Changing an antibody Fv against a TGS domain-containing protein

The target is a TGS domain-containing protein, with this sequence: MRQSIFHFLDIIRTYSKVPGKKPEFNNPFALKKGTTVSEMARAVHKDFVEKFKYARVWRKDSLYQGQSVNRDFVLEDGDVVELHI

The starting antibody Fv, numbered sequentially along each chain, is: VH: QVQLVQSGAEVKETGESLNISCKVSGNSSTVPYISWVRQMPGNGLEWMGRIDILDSDTNYRPSFQGHVTISADKSTSTAYLQWRSLKASDTAMYYCAREYTRRLSSNTLYDTLDIWGQGTMVTVSS VL: EIVMTQSPLTLPVTPGAPASISCRSSQSLVFSDGKNYLDWYLQKPGQSPQLLIYLASKRFSGVPDRFSGSGSGTDFTLKISRVEAEDVGVYYCMQNLELFDFGQGTRLEIK

The predicted pose of the binder on its target:
Amino acid sequence: MRQSIFHFLDIIRTYSKVPGKKPEFNNPFALKKGTTVSEMARAVHKDFVEKFKYARVWRKDSLYQGQSVNRDFVLEDGDVVELHI
Amino acid sequence: QVQLVQSGAEVKETGESLNISCKVSGNSSTVPYISWVRQMPGNGLEWMGRIDILDSDTNYRPSFQGHVTISADKSTSTAYLQWRSLKASDTAMYYCAREYTRRLSSNTLYDTLDIWGQGTMVTVSS
Amino acid sequence: EIVMTQSPLTLPVTPGAPASISCRSSQSLVFSDGKNYLDWYLQKPGQSPQLLIYLASKRFSGVPDRFSGSGSGTDFTLKISRVEAEDVGVYYCMQNLELFDFGQGTRLEIK
Repeated sequence: MRQSIFHFLDIIRTYSKVPGKKPEFNNPFALKKGTTVSEMARAVHKDFVEKFKYARVWRKDSLYQGQSVNRDFVLEDGDVVELHI
Repeated sequence: QVQLVQSGAEVKETGESLNISCKVSGNSSTVPYISWVRQMPGNGLEWMGRIDILDSDTNYRPSFQGHVTISADKSTSTAYLQWRSLKASDTAMYYCAREYTRRLSSNTLYDTLDIWGQGTMVTVSS
Repeated sequence: EIVMTQSPLTLPVTPGAPASISCRSSQSLVFSDGKNYLDWYLQKPGQSPQLLIYLASKRFSGVPDRFSGSGSGTDFTLKISRVEAEDVGVYYCMQNLELFDFGQGTRLEIK
């Protein structure tokens, strides 16, 4: 397979949600497949990895409907992530 | 399944302190937020504020800020509403309610107050 | 804070007749997803509030189809096609766009 096709397939899009606010679906984070919650936290702000407490995740058609996850949780395409700092 | 069980009715005098509770019980993988709602006698519902039980992150309606304290104990899955010094105007029914957020579609997260506690009647006499 | 205004405040209804309750918000309840973040609750006598309608028009689980919600922006309506005795209580609209604000309530009474 061509290498350029693999590069497009390696990207996921995730969305941030501020606690108490609606999610931001218009401003996705473009991340590499296999990116963790803590790595997304760094992409949001450099200090968030250090301050990370936990995250809540909403994943379409899954059991993840606001469950708390730790820093090593692997994100998937379309995930909504609420970071608690 | 999930239930919100509130502490019993209270009869107090002005100037006394009070702490009422709302325990989340049952089998649930999530307890996102607990809201407190006041209903004064003969009046409507008033949202007071909410708390994330897991990290105690709290939002107050401005008119209640500094008037009451909302707190939580994550080890017991319990939220609290507290007064340092009760007033006669604090006489009301107090409800707790669960804010549950669902993903309804690829672009919609929706919050509901879907489960309510039974209420705690607080009566404050002079 | 979003001010929520209901009318009427008291609604006497003959059994079997339709009922209509109005709710107006001080600002639009439309989010960037195009949806209206308006809910309806019923508090029956001596009971805790219960959710009836969410997203302006969607019935919550177990809610009879005689209840319907409509409206957009700042103007919303709850309708009961045929009022039954068990429908007696106070109906509240609630904005769900920026935290929560309740309307003052509409007391439905059988006359």

Every structure and binding outcome described here is a computational prediction rather than a measurement.

Step 1 combines heavy-chain R103L and L109W with light-chain F31Y, and the predicted complex appears more stable than the starting one. In CDR-H3, R103 lay against the target's W58 and hydrogen-bonded to the backbone of W58 and G78. Leucine gives up those bonds, keeps a backbone bond to Q65, and nestles among the target's F25, W58, R59 and V80. Heavy-chain W109 still meets the target's K17, P23 and W58, and reaches F25 in place of V80. In CDR-L1, the new hydroxyl of Y31 bonds to the backbone of the target's K22 and P23. Elsewhere, heavy-chain R50 and T101 gain hydrogen bonds while D52 loses some. Fuller coverage of a hydrophobic patch plausibly helps, though no change can be credited alone. This design becomes the template, the best so far, on which later changes are made.

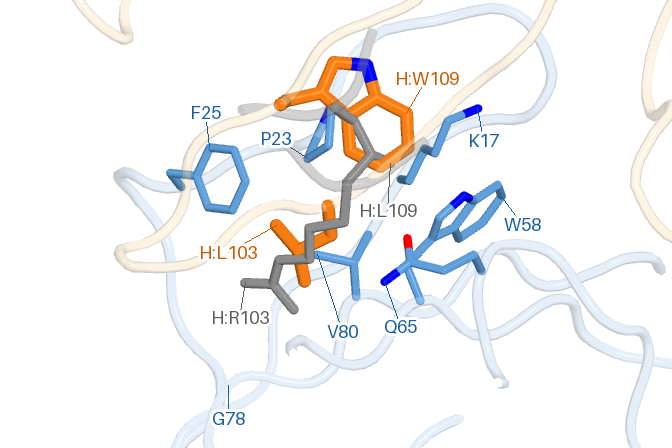
Heavy-chain R103L and L109W near the target's F25, W58 and V80, with old side chains gray, new ones orange and target residues blue. The close-ups each come from a single predicted structure, whose polar contacts are dashed; some don't hold up in repeat predictions, and the text doesn't count them.

In step 2, the binder with heavy-chain T101L and N107H is predicted to match the template. At CDR-H3 position 101, leucine still rests against the target's W58, with a backbone hydrogen bond replacing the bond threonine made. Histidine at 107 keeps the target's F25 and adds Y15. The extra contact brings no evident benefit, and the template stays.

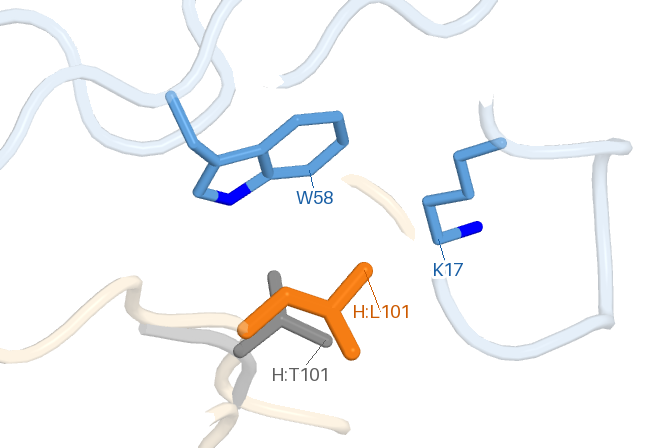
Heavy-chain T101L beside the target's K17 and W58.

In step 3, the heavy-chain D52F, L54Y and L103F variant will presumably bind far more weakly than the template. In CDR-H2, D52 formed a salt bridge with the target's R56, despite lying near the like-charged E82. Phenylalanine touches the target's Y54, R56 and H84 but cannot pair with a charge. The new heavy-chain Y54 also loses leucine's contact with R56. Heavy-chain F103 keeps leucine's partners and adds the target's K60, while S105 gains bonds to the target's D61. Losing the salt bridge may outweigh these additions. The changes are dropped.

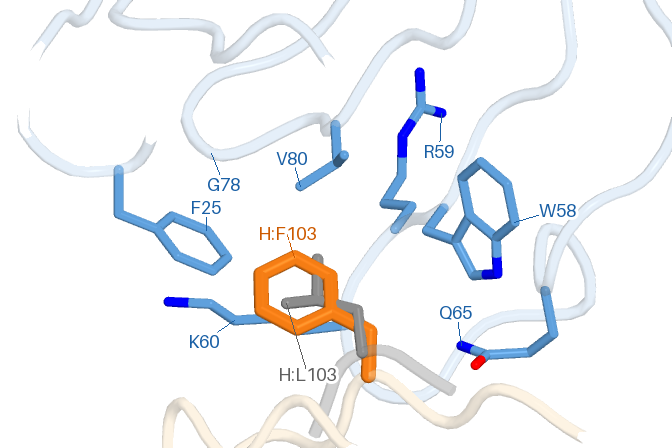
Heavy-chain L103F among the target's F25, W58, R59, K60 and V80.

Step 4 makes heavy-chain S105A and N107G, and predicted binding is enhanced. CDR-H3 position 105 only grazes the target's K60 with either side chain. N107 leaned on the target's F25, whereas glycine just brushes F25 and K60. These contacts do not explain the gain, although glycine may let the loop bend more comfortably. Both changes enter the template.

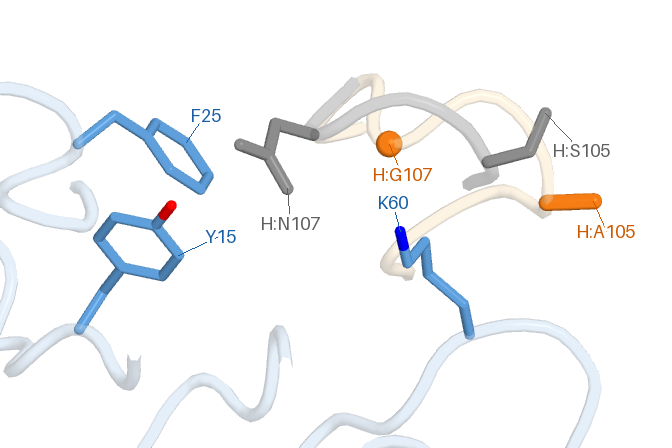
Heavy-chain N107G and S105A with the target's Y15, F25 and K60.

In step 5, with heavy-chain R102K and light-chain K35E and N96S, the modelled complex appears less stable than the template's. Heavy-chain K102 lies against the target's Q65 as arginine did, and S96 in CDR-L3 keeps the backbone bond to the target's K22. Light-chain position 35 has no lasting contact before or after. Light-chain Y31 loses its bond to the K22 backbone, while CDR-H3 gains contact with the target's D61. The cause is unclear, and the template is retained.

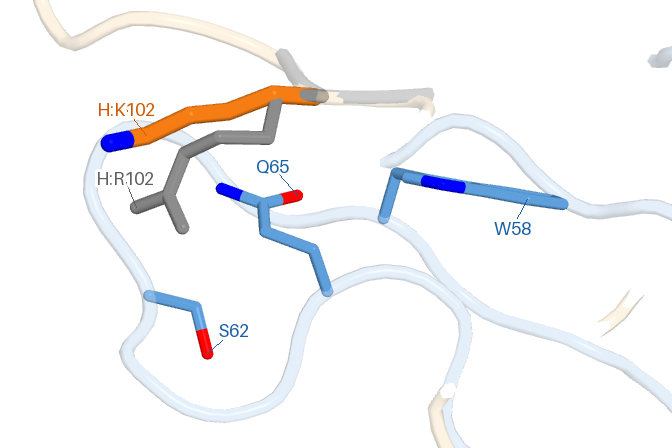
Heavy-chain R102K near the target's W58, S62 and Q65.

In step 6, the binder with heavy-chain D52S and L103F is expected to underperform the template. Serine gives up the salt bridge to the target's R56 and finds no regular partner. Phenylalanine at 103 keeps leucine's neighbors and adds a backbone bond to the target's D61, but heavy-chain T101 loses its bond to W58. The missing salt bridge is again a suspect, although L103F also accompanied it in step 3, so their effects cannot be separated. Neither is kept.

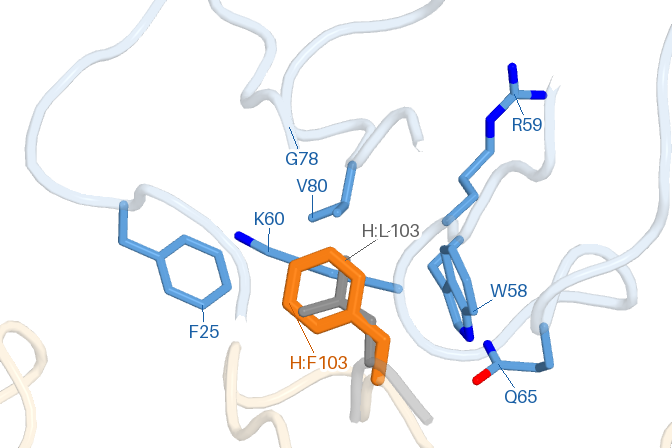
Heavy-chain L103F beside the target's F25, W58, Q65 and V80.

Step 7 brings heavy-chain D52H, R102W and W109L, a variant predicted to bind far more weakly than the template. The changes remove the acid facing the target's R56, replace the arginine against Q65, and shrink the side chain spanning K17, P23, F25, W58 and V80. The antibody cannot be placed reliably on the target, so there are no new contacts to interpret. The template stands.

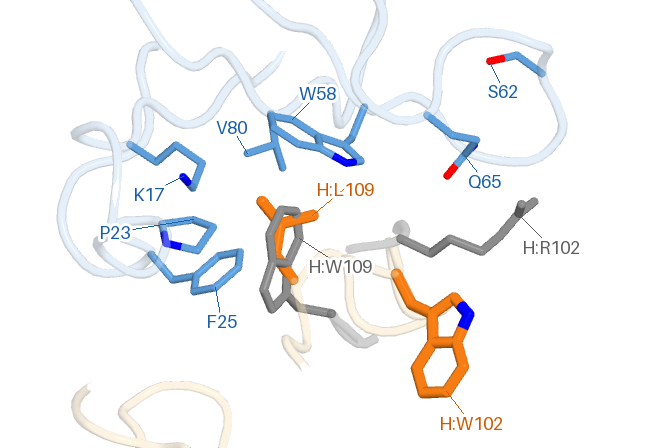
Heavy-chain W109L and R102W with the target's K17, P23, F25, W58 and Q65.

Step 8 pairs heavy-chain Y33F with light-chain N96Q, and computed binding is preserved. Without its hydroxyl, CDR-H1 position 33 loses its bond to the backbone of the target's G20 and has no steady partner, which suggests that this bond is dispensable. Light-chain Q96 still bonds to the target's K22 through its backbone, as serine did, an interaction that needs no particular side chain. The template is unchanged.

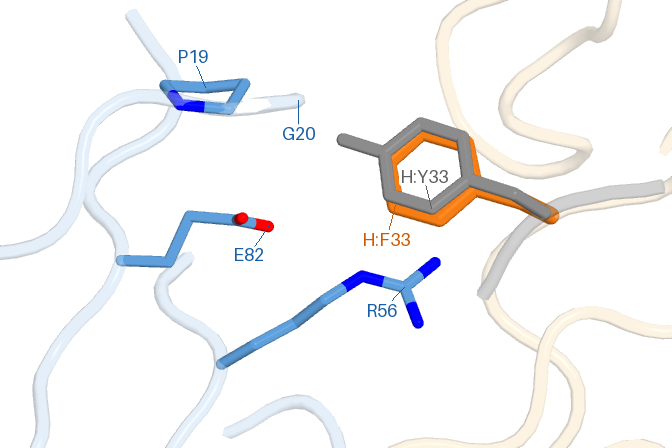
Heavy-chain Y33F near the target's P19, G20, R56 and E82.

In step 9, carrying heavy-chain L54Y and light-chain Y31H, the predicted complex appears about as stable as the template's. The heavy-chain tyrosine meets the target's Y54 but loses R56. Light-chain H31 stays against the target's K22 and bonds to the P23 backbone, though no longer to that of K22. New contacts, including a bond from light-chain S32 to the target's E24, may compensate. L54Y is tolerated here, so it seems unlikely to explain step 3 alone. Neither change is adopted.

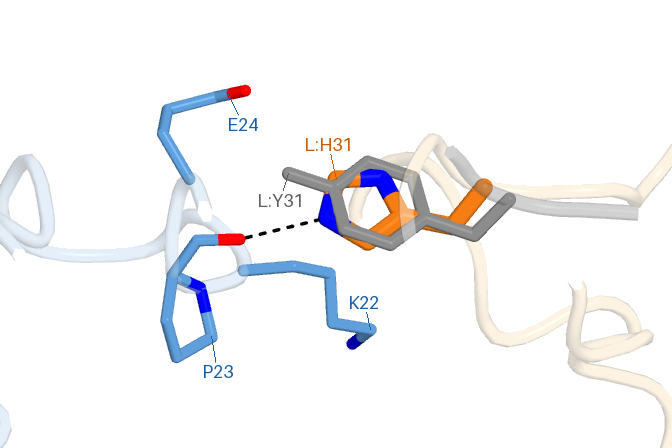
Light-chain Y31H beside the target's K22, P23 and E24.

In step 10, the binder with heavy-chain Y110V is predicted to outbind the template. The gain belongs to this single change, yet neither tyrosine nor valine makes sustained contact with the target. The position lies in CDR-H3 between W109 and D111, which both engage the target, so an effect on loop shape is possible, though the contacts do not show it. Y110V joins the template.

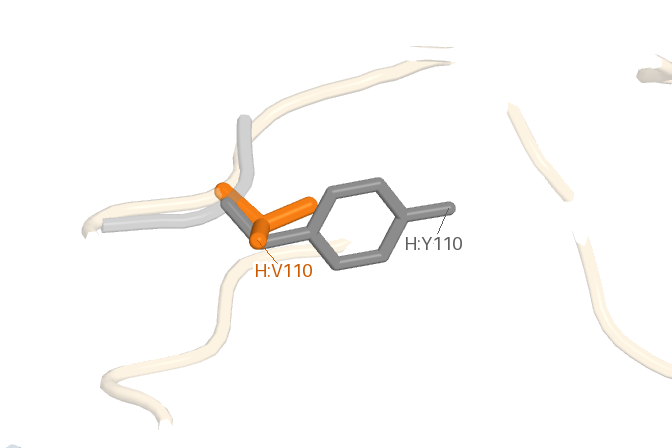
Heavy-chain Y110V, with no target residue close enough to be drawn.

In step 11, the heavy-chain P32N variant will presumably bind on par with the template. In CDR-H1, proline sat against the target's R56, while asparagine only skims R56, W58 and G66. Heavy-chain Y33 loses a bond to the target's E82, and T101 gains a backbone bond to W58. The proline contact seems to matter little, and the template remains as it is.

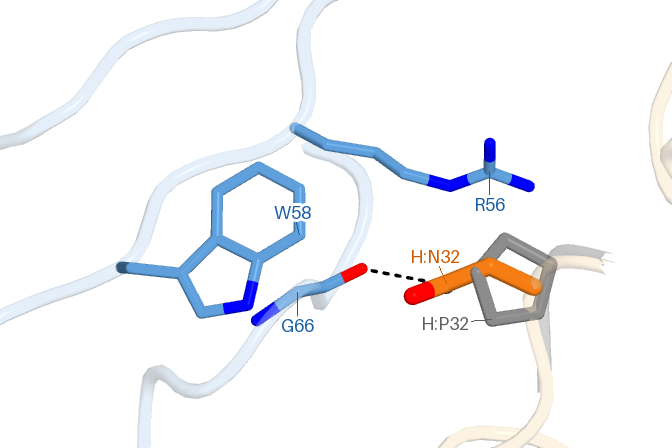
Heavy-chain P32N near the target's R56, W58 and G66.

Step 12 makes heavy-chain D52F, L54Y and W109L, and predicted binding is greatly diminished. Heavy-chain F52 touches the target's R56 without a salt bridge, and the tyrosine at 54 again loses R56. Leucine at 109 keeps the target's K17, P23 and W58 but falls short of F25 and V80. Heavy-chain Y33 and R102 also lose their holds on the target's E82 and Q65. Weakening the charge pair and the hydrophobic cover together probably accounts for the drop. All three changes are discarded.

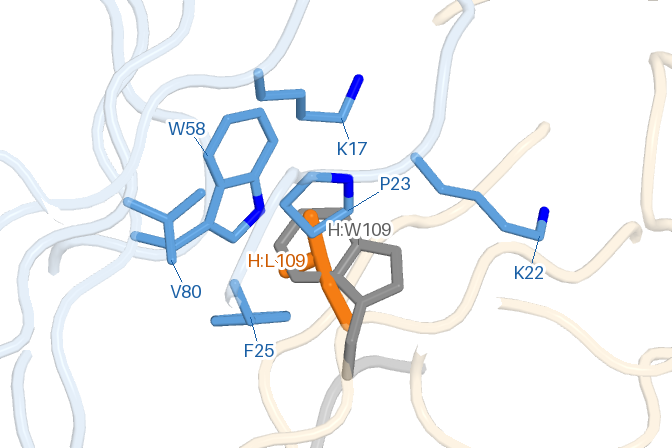
Heavy-chain W109L among the target's K17, P23, F25, W58 and V80.

In step 13, with heavy-chain L104I and G107Y, the modelled complex appears less stable than the template's. CDR-H3 position 104 makes only glancing contact with the target's K60 either way. Tyrosine at 107 reaches the target's Y15, F25 and G78, much more than glycine did, but heavy-chain L103 loses contact with R59. Histidine was tolerated at 107 in step 2, so the larger tyrosine or the branched isoleucine may be disturbing the loop. The template is kept.

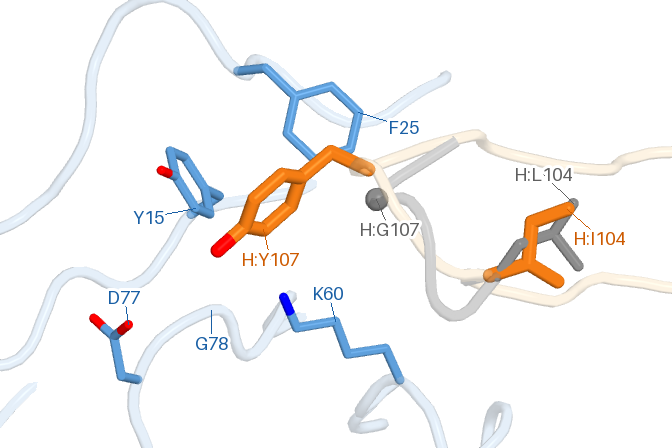
Heavy-chain G107Y and L104I with the target's Y15, F25, K60 and G78.

In step 14, the binder with heavy-chain L54Y, A105R and W109L is expected to fall far short of the template. Heavy-chain R105 forms a salt bridge with the target's D61, which alanine only brushed. However, the tyrosine at 54 scarcely meets the target's Y54 and R56, and leucine at 109 again misses F25 and V80. Heavy-chain L103 also loses the target's F25, and R102 loses Q65. D52 is unchanged this time, which strengthens the suspicion that W109L is costly, without isolating it. Nothing is carried forward.

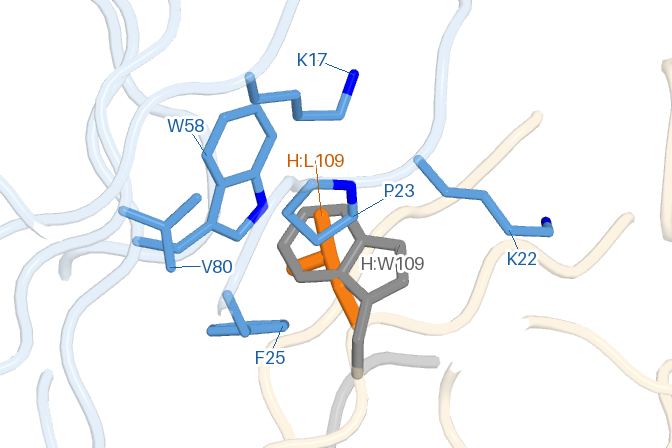
Heavy-chain W109L with the target's K17, K22, P23, F25, W58 and V80.

In step 15, the heavy-chain L103D variant will presumably bind far more weakly than the template. Leucine lay among the target's F25, W58, R59, K60 and V80 and made a backbone bond to Q65. Aspartate holds none of these, and light-chain Y31 loses its bond to the target's K22 backbone as well. A short, charged side chain is probably ill suited to this largely hydrophobic patch, whereas the original arginine at least offered a long nonpolar stem. The change is rejected.

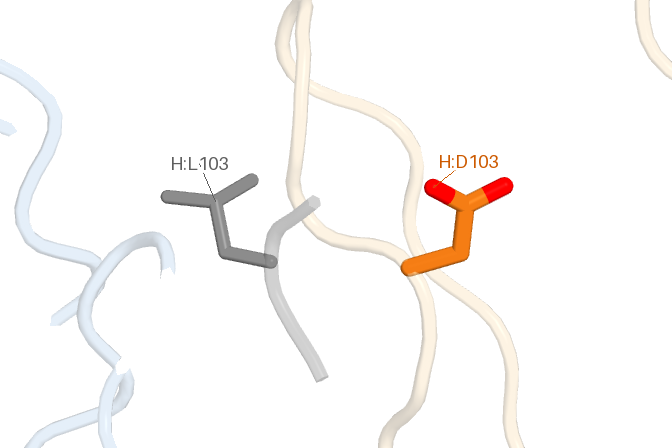
Heavy-chain L103D, with the old binder laid onto the new pose and no target residue close enough to be drawn.

The best design overall is the template from step 10, carrying heavy-chain R103L, S105A, N107G, L109W and Y110V and light-chain F31Y. It is predicted to bind far better than the starting antibody, with a confidently modelled interface.

Its sequence is: VH: QVQLVQSGAEVKETGESLNISCKVSGNSSTVPYISWVRQMPGNGLEWMGRIDILDSDTNYRPSFQGHVTISADKSTSTAYLQWRSLKASDTAMYYCAREYTRLLASGTWVDTLDIWGQGTMVTVSS VL: EIVMTQSPLTLPVTPGAPASISCRSSQSLVYSDGKNYLDWYLQKPGQSPQLLIYLASKRFSGVPDRFSGSGSGTDFTLKISRVEAEDVGVYYCMQNLELFDFGQGTRLEIK

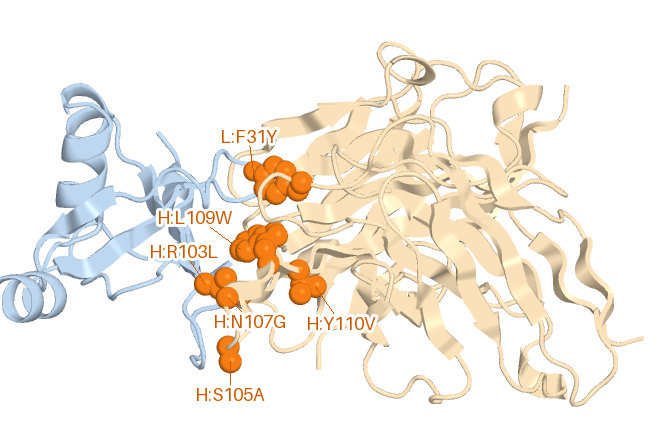
The whole final complex, with the target pale blue, the binder pale orange and side chains that differ from the start as orange spheres.

For this target, the predictions favor hydrophobic CDR-H3 side chains over the patch formed by F25, W58 and V80: leucine at heavy-chain 103 and tryptophan at 109. Aspartate at 103 is the clearest thing to avoid, because it was tested alone. They also favor heavy-chain D52 opposite the target's R56. Every variant that replaced D52 or returned 109 to leucine fared worse, though always alongside other changes.

Around the target's K22, the favored design offers a salt bridge from heavy-chain D111, a backbone bond from light-chain N96, and the rings of light-chain Y37 and Y31. Position 31 also bonds to the target's backbone, and histidine appears acceptable there. Heavy-chain positions 32, 33, 54 and 101 tolerated changes without predicted gain. Finally, the predictions favor small residues at heavy-chain 105 and 107 and valine at 110, while variants that reached for extra contacts with arginine at 105 or tyrosine at 107 fared worse.